Interviewer: What is the target?

Designer: A DUF3768 domain-containing protein from Alphaproteobacteria. Our nanobody's site spans a strand and neighbouring helices and loops. Structures and binding changes alike are computed, not measured.

Interviewer: The target sequence is: MDEDSVTKIRQLNDHARCNFADCQIVLTRAVQKLENLDCLFTQIQQFDVFTQANDPYGEHDFGSLRFAGETIFWKIDYYDLDRRNHSPDPSDPNVTARVLTIMLGEEY

The starting nanobody is: EVQLVESGGGLVQPGGSLRLSCTTSTSGGIIKKQGWYRQAPGKQRELVASINDGGKAHYADSMKGRFTISRDNARNTVFLEMNNLTTEDTAVYYCNALVRSRSGLLTLYWGQGTQVTVSS

The two are predicted to dock like this:
């Protein structure tokens, strides 16, 4: 994958996470039981701790944070428009359905 | 299928007030939370207020107590009372809802948005 494609993927992922837009946002049953979900959403929108260790490809598609005594993971997955297979080109939003899932670290 | 319909936007003078409403319909899903976000030109979409199925409200710190969210449980309708509006409140206002499907997934749904313009 060339750097232009990675840059496009990162920009699309940042847009999706920071705005909760142009993607399907899904919470697991465990996460839906937490109190103060608006605070959790704000922390995910503001997440900026990307390192070589946790984001080695620079896509900004995964993060981990502490919330309410729990470890929370958020992850963006790239599907084709039918959501049956991987996207043929995650840098192209016309062929990609993004799903942002919010889960407990233990559910990963 | 989940559908959200907003209304109540429009043009208002500074210092004025508006009341937004949003009705959520589901096909057997359970609404766990409803709320309002806004997006001003050139800005990211930001939380304004939310209210859960037990009636507990939450507000973004920047609303400064000028906005009030309320809910009519019988109609799945959420309202945003906006008072003492300024030009900085000009934005598209989006309602949203967190809906738990029969499969147990909780998904965030958005309305199409309603424009609020505060101008002399």
């Amino acid at each position: 994958m060339d750097e232009d494609s990675v840059t496009k993927i990162r920009q699309l992922n940042d847009h999706a996470r920071c705005n909760f837009a142009d993607c399907q946002i899904v919470l697991t049953r465990a996460v839906q039981k937490l109190e103060n979900l608006d605070c959790l959403f704000t922390q995910i929108q503001q997440f900026d701790v990307f390192t070589q260790a946790n984001d080695p490809y620079g896509e900004h598609d995964f993060g981990s944070l502490r919330f309410a005594g729990e470890t929370i993971f958020w992850k963006i997955d790239y599907y084709d428009l039918d959501r049956r297979n991987h996207s043929p080109d995650p840098s192209d939003p016309n062929v990609t359905a993004r799903v942002l899932t919010i889960m407990l670290g233990e559910e990963y | 299928e989940v559908q959200l319909v907003e209304s109540g936007g429009g043009l208002v003078q500074p210092g004025g007030s508006l009341r937004l409403s949003c009705t959520t319909s589901t096909s057997g899903g359970i609404i766990k939370k409803q709320g309002w976000y806004r997006q001003a030109p050139g800005k990211q979409r930001e939380l304004v207020a939310s209210i859960n199925d037990g009636g507990k409200a939450h507000y973004a710190d920047s609303m400064k107590g000028r906005f009030t969210i309320s809910r009519d449980n019988a109609r799945n309708t959420v309202f945003l009372e906006m008072n003492n509006l300024t030009t900085e409140d000009t934005a598209v206002y989006y309602c949203n809802a967190l809906v738990r499907s029969r499969s147990g997934l909780l998904t965030l749904y958005w309305g199409q948005g309603t424009q609020v313009t505060v101008s002399s």

Numbering is sequential along each chain. Are the binder substitutions L to E at position 98 and L to V at 108 harmful or helpful?

Designer: In CDR3, L98 touches target F41, and L108 target F20 and I25. The prediction is very harmful. No reliable pose emerges, perhaps because charge suits this greasy patch poorly.

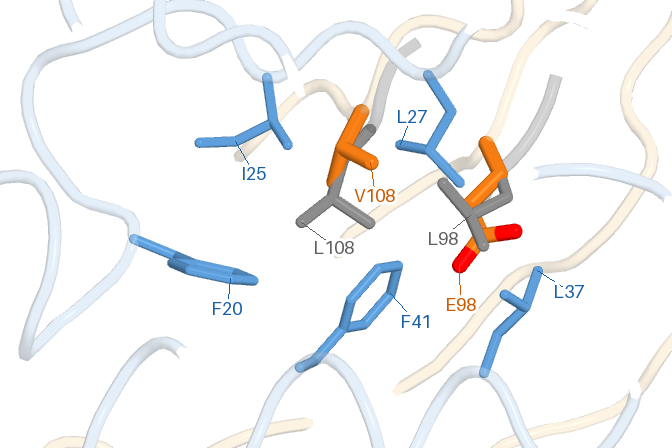
L to E at 98 and L to V at 108 near target F20 and F41, with old side chains gray, new orange and target blue. Dashes in these pictures mark polar contacts in a single prediction; some don't hold up in repeat predictions, and the text doesn't count them.

Interviewer: Summarise L to K at 98 with L to T at 106.

Designer: L98 meets target F41, and L106 target L27 and Q32. Predicted binding is greatly reduced, with no dependable pose. Burying charge may again be costly.

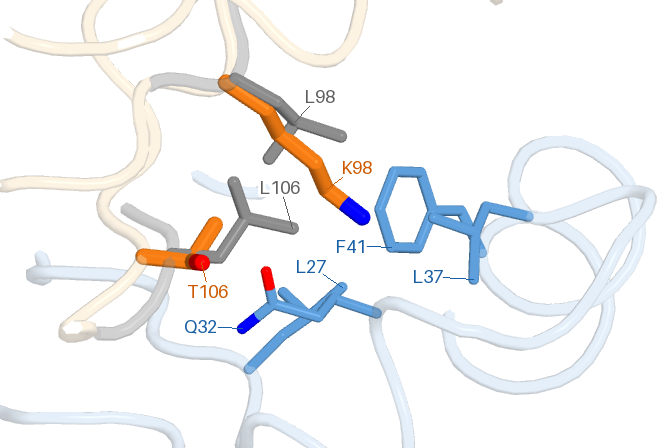
L to K at 98 and L to T at 106, overlaid on the earlier pose near target L27 and F41.

Interviewer: Would L to W at 106 alone, against target L27 and Q32, lose grip?

Designer: No, the modelled grip tightens, making this the baseline. Tryptophan keeps both contacts and the backbone hydrogen bond to L27; its broad ring probably covers the surface better.

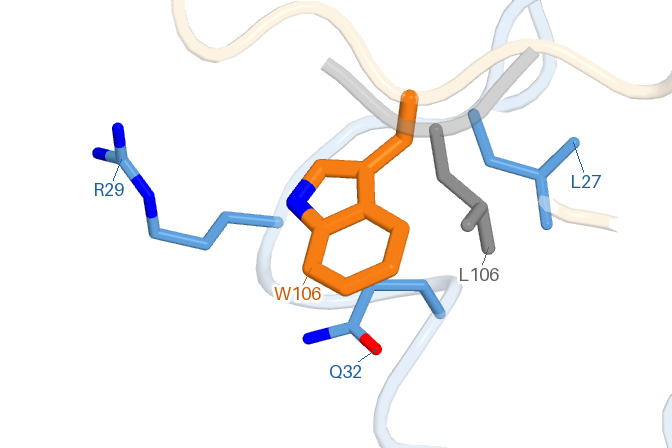
L to W at 106 beside target L27, R29 and Q32.

Interviewer: Claim: K to R at 32 with H to N at 58 binds better. Agree?

Designer: K32 in CDR1 hydrogen-bonds to target Q32; H58 in CDR2 has no steady partner. The prediction agrees, and both carry forward. Arginine bonds to Q32's backbone and side chain, and asparagine to target D38. Either could explain the gain.

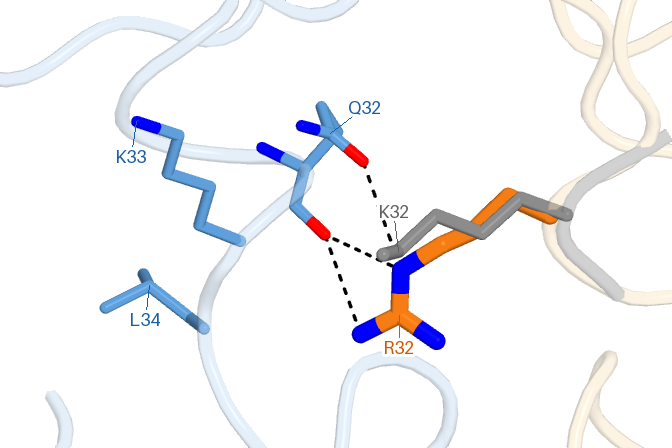
K to R at 32 beside target Q32 and L34.

Interviewer: How does N to E at 58 with R to Q at 100 look?

Designer: N58 bonds to target D38; R100 sits near the similarly charged target R29. Poor: predicted binding deteriorates sharply. Q100 has no steady contact, E58 probably repels D38, and binder R32 loses its hydrogen bonds.

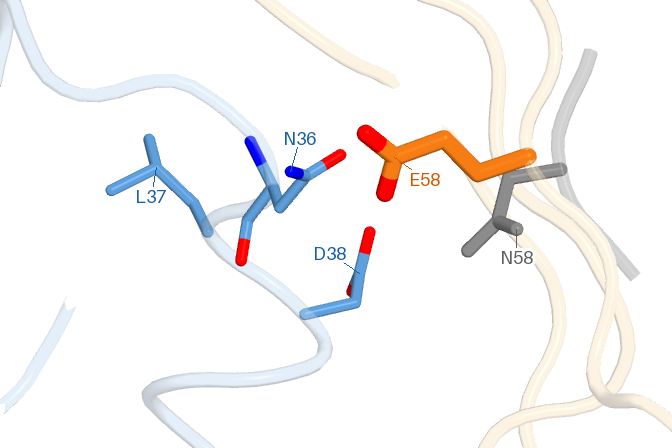
N to E at 58 beside target D38.

Interviewer: True or false: K to E at 33 with L to D at 98 weakens binding.

Designer: Binder K33 touches target L37 and salt-bridges D38, while L98 now meets target L27. True, it is predicted to be far weaker. The pose is uncertain; plausibly one acid repels D38 and the other disrupts hydrophobic packing.

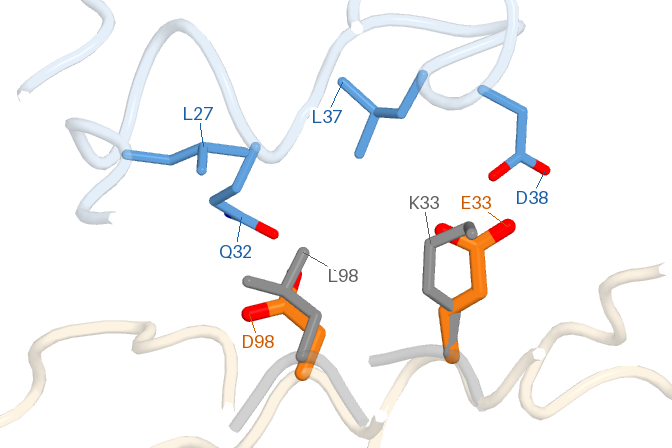
K to E at 33 and L to D at 98, overlaid on the earlier pose near target L27 and D38.

Interviewer: Does W to R at 106 with L to M at 108 help or harm?

Designer: W106 lies against target L27 and Q32, and L108 against target F20, I25 and F41. Neither: the step is predicted neutral and isn't kept. Those contacts survive, suggesting that both long side chains can pack here, though arginine approaches the positive target R29.

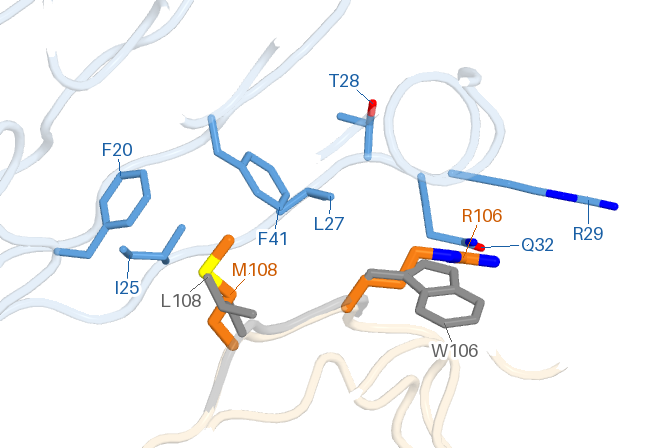
W to R at 106 and L to M at 108 near target F20, L27 and R29.

Interviewer: What follows from I to P at 30 with W to N at 106?

Designer: I30 has no lasting contact; W106 covers target L27 and Q32. Reduced binding is predicted. Proline gains no partner, and asparagine keeps those contacts but offers less surface. Binder R32's hydrogen bonds disappear, which may contribute.

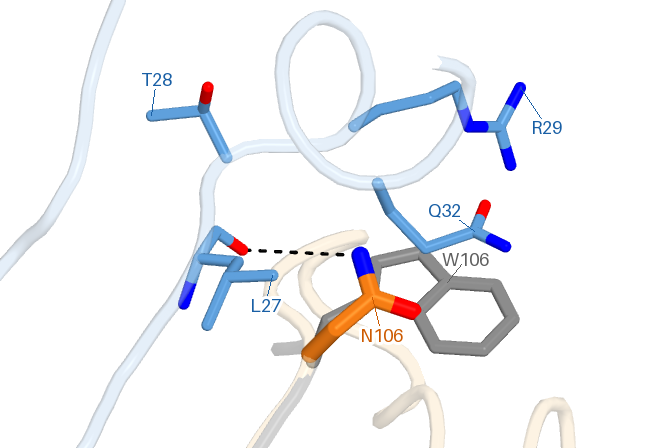
W to N at 106 beside target L27 and Q32.

Interviewer: Would R to Q at 100, near target R29, with W to R at 106, on target L27 and Q32, loosen the grip?

Designer: Yes, the predicted grip loosens greatly. Without a trustworthy pose, contacts can't explain why.

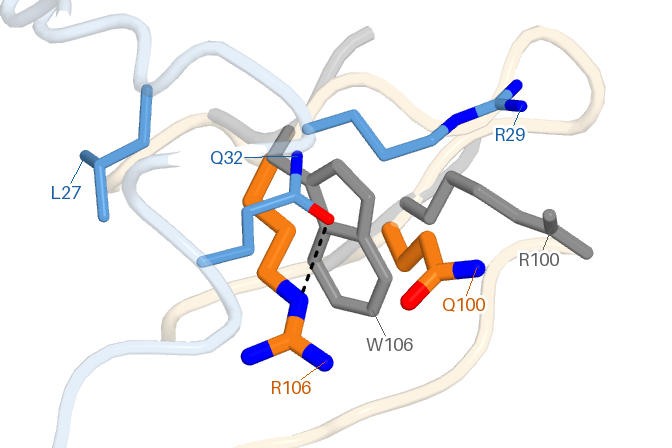
R to Q at 100 and W to R at 106 near target L27 and R29.

Interviewer: True or false: R to K at 32 with K to E at 33 weakens binding.

Designer: These binder residues hold target Q32 and D38, respectively. True, it is modelled as far weaker. Lysine only grazes Q32, and glutamate faces D38, probably turning attraction into repulsion.

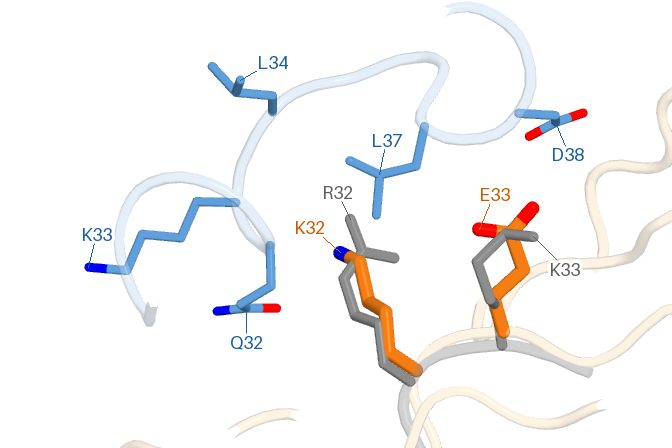
R to K at 32 and K to E at 33 near target Q32 and D38.

Interviewer: Is R to K at 32 with W to N at 106 helpful?

Designer: Both old residues engage target Q32, and W106 also target L27. It is predicted harmful. Asparagine adds a bond to L27's backbone, but lysine merely rests against Q32. Losing arginine's bonds and the ring probably outweighs that addition.

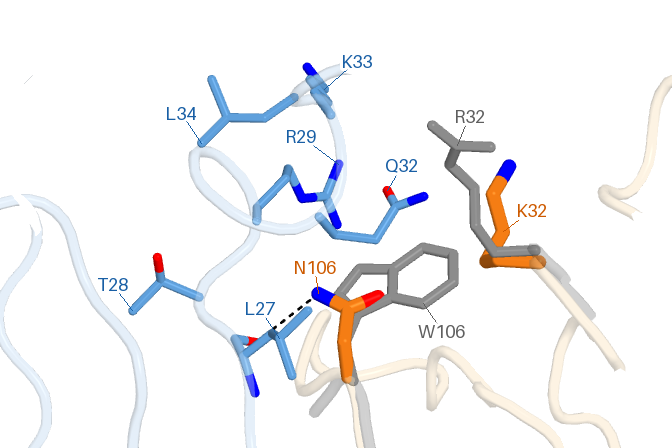
R to K at 32 and W to N at 106 near target L27 and Q32.

Interviewer: Summarise G to A at 54 with T to V at 107.

Designer: G54 has no stable contact; T107 skims target Q24, I25 and V26. Predicted binding is enhanced, and both join the baseline. Alanine finds no partner, while valine settles against Q24. Valine's preference for strands may help, but this step doesn't isolate it.

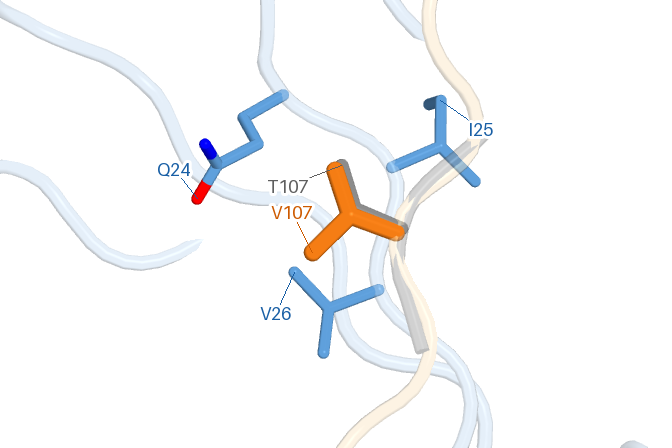
T to V at 107 beside target Q24, I25 and V26.

Interviewer: Would R to P at 100, near target R29, with V to A at 107, on target Q24, lose grip?

Designer: No, the expected grip stays about the same, and the baseline stands. Proline has no steady contact and alanine only brushes the strand. Relieved repulsion might offset lost packing.

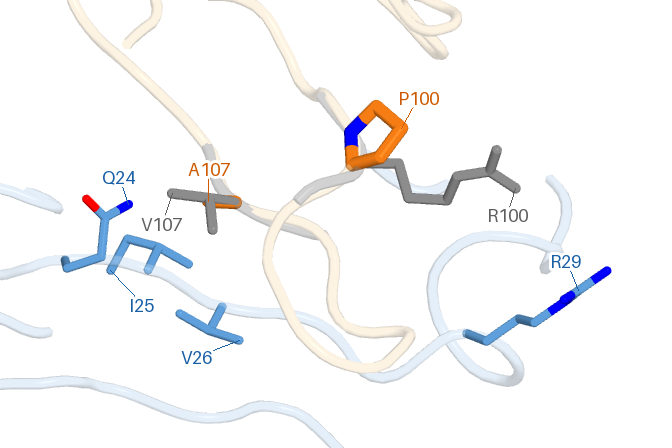
R to P at 100 and V to A at 107 near target Q24 and R29.

Interviewer: Claim: R to K at 32 with W to R at 106 binds better.

Designer: R32 now bonds to target Q32 and L34; W106 covers target L27 and Q32. I disagree: predicted binding is far worse. Lysine loses those bonds, and R106, though bonding to Q32, nears target R29's positive charge. Both may cost.

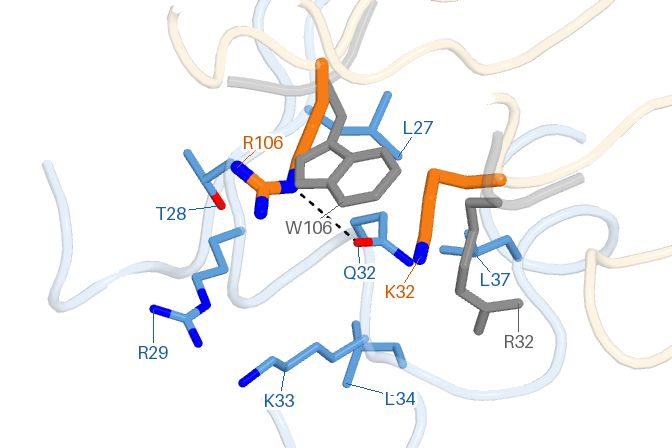
R to K at 32 and W to R at 106 near target R29, Q32 and L34.

Interviewer: How does G to D at 104 with L to V at 105 look?

Designer: G104 lacks a steady partner; L105 touches target V26. Unremarkable: computed binding is about unchanged, so neither stays. Valine retains V26, and aspartate salt-bridges target R29, perhaps too exposed to water to add much.

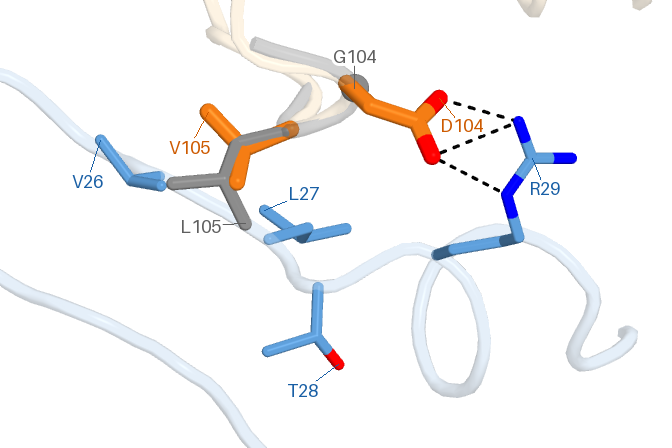
G to D at 104 and L to V at 105 near target V26 and R29.

Interviewer: True or false: W to N at 106 alone, against target L27 and Q32, weakens binding.

Designer: True, by a large predicted margin. Asparagine keeps those contacts and adds a bond to L27's backbone, yet binder R32 loses its bonds. The ring may help support that neighbouring network.

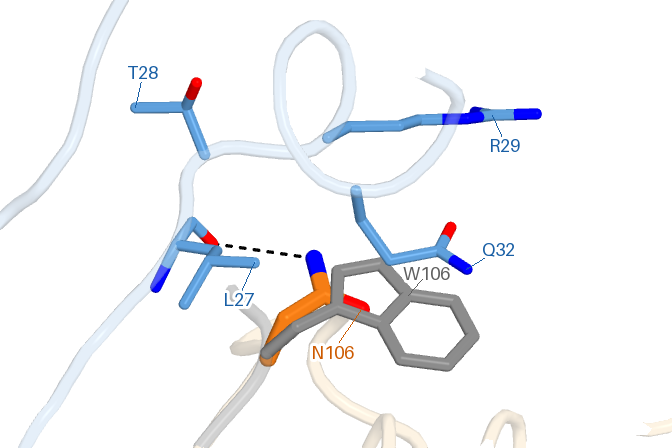
W to N at 106 beside target L27 and Q32.

Interviewer: Is R to T at 32 with S to T at 50 harmful or helpful?

Designer: R32 bonds to target Q32 and L34, and S50 to target D38. Very harmful, in the prediction. T50 keeps its bond, but T32 hardly reaches Q32, probably being too short.

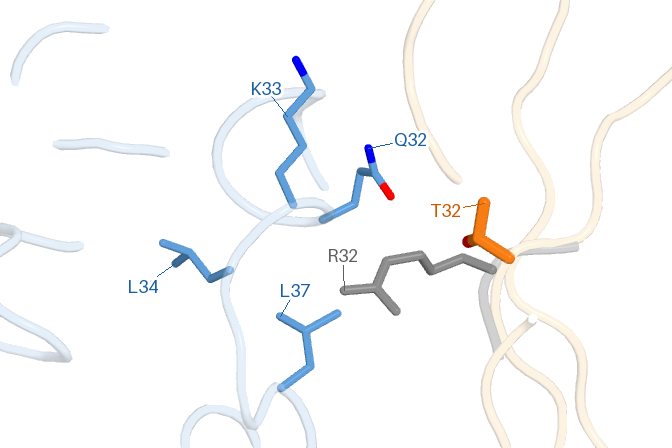
R to T at 32 beside target Q32 and L34.

Interviewer: And G to E at 104, where glycine has no steady contact?

Designer: Predicted binding is essentially unaltered, so glycine stays. Glutamate only grazes target R29, apparently too lightly to matter.

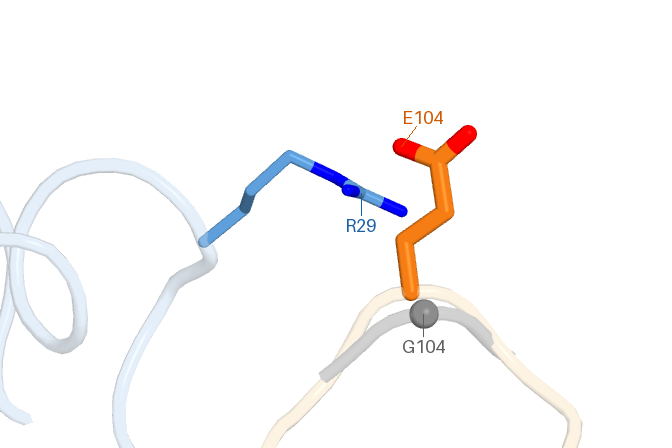
G to E at 104 beside target R29.

Interviewer: Which design is best overall?

Designer: The one carrying R32, A54, N58, W106 and V107, predicted to bind far better than the start: EVQLVESGGGLVQPGGSLRLSCTTSTSGGIIRKQGWYRQAPGKQRELVASINDAGKANYADSMKGRFTISRDNARNTVFLEMNNLTTEDTAVYYCNALVRSRSGLWVLYWGQGTQVTVSS

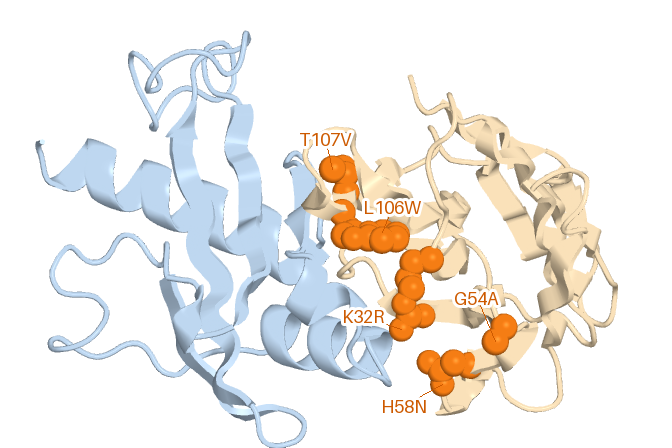
The final complex, with target pale blue, binder pale orange and substituted side chains as orange spheres.

Interviewer: What does this target want from a binder?

Designer: The predictions favor a CDR3 whose backbone pairs with target I25 and L27, with tryptophan at 106 and hydrophobic side chains at 98, 108 and possibly 107. They favor arginine at 32, reaching the backbone of target Q32 and L34. Around target D38, they favor lysine at 33 and neutral hydrogen-bond donors at 50 and 58.

They disfavor asparagine at 106 and, judging only from paired substitutions, charge at 98, acids at 33 or 58, and lysine or threonine at 32. An acid at 104 facing target R29 brings no clear predicted gain.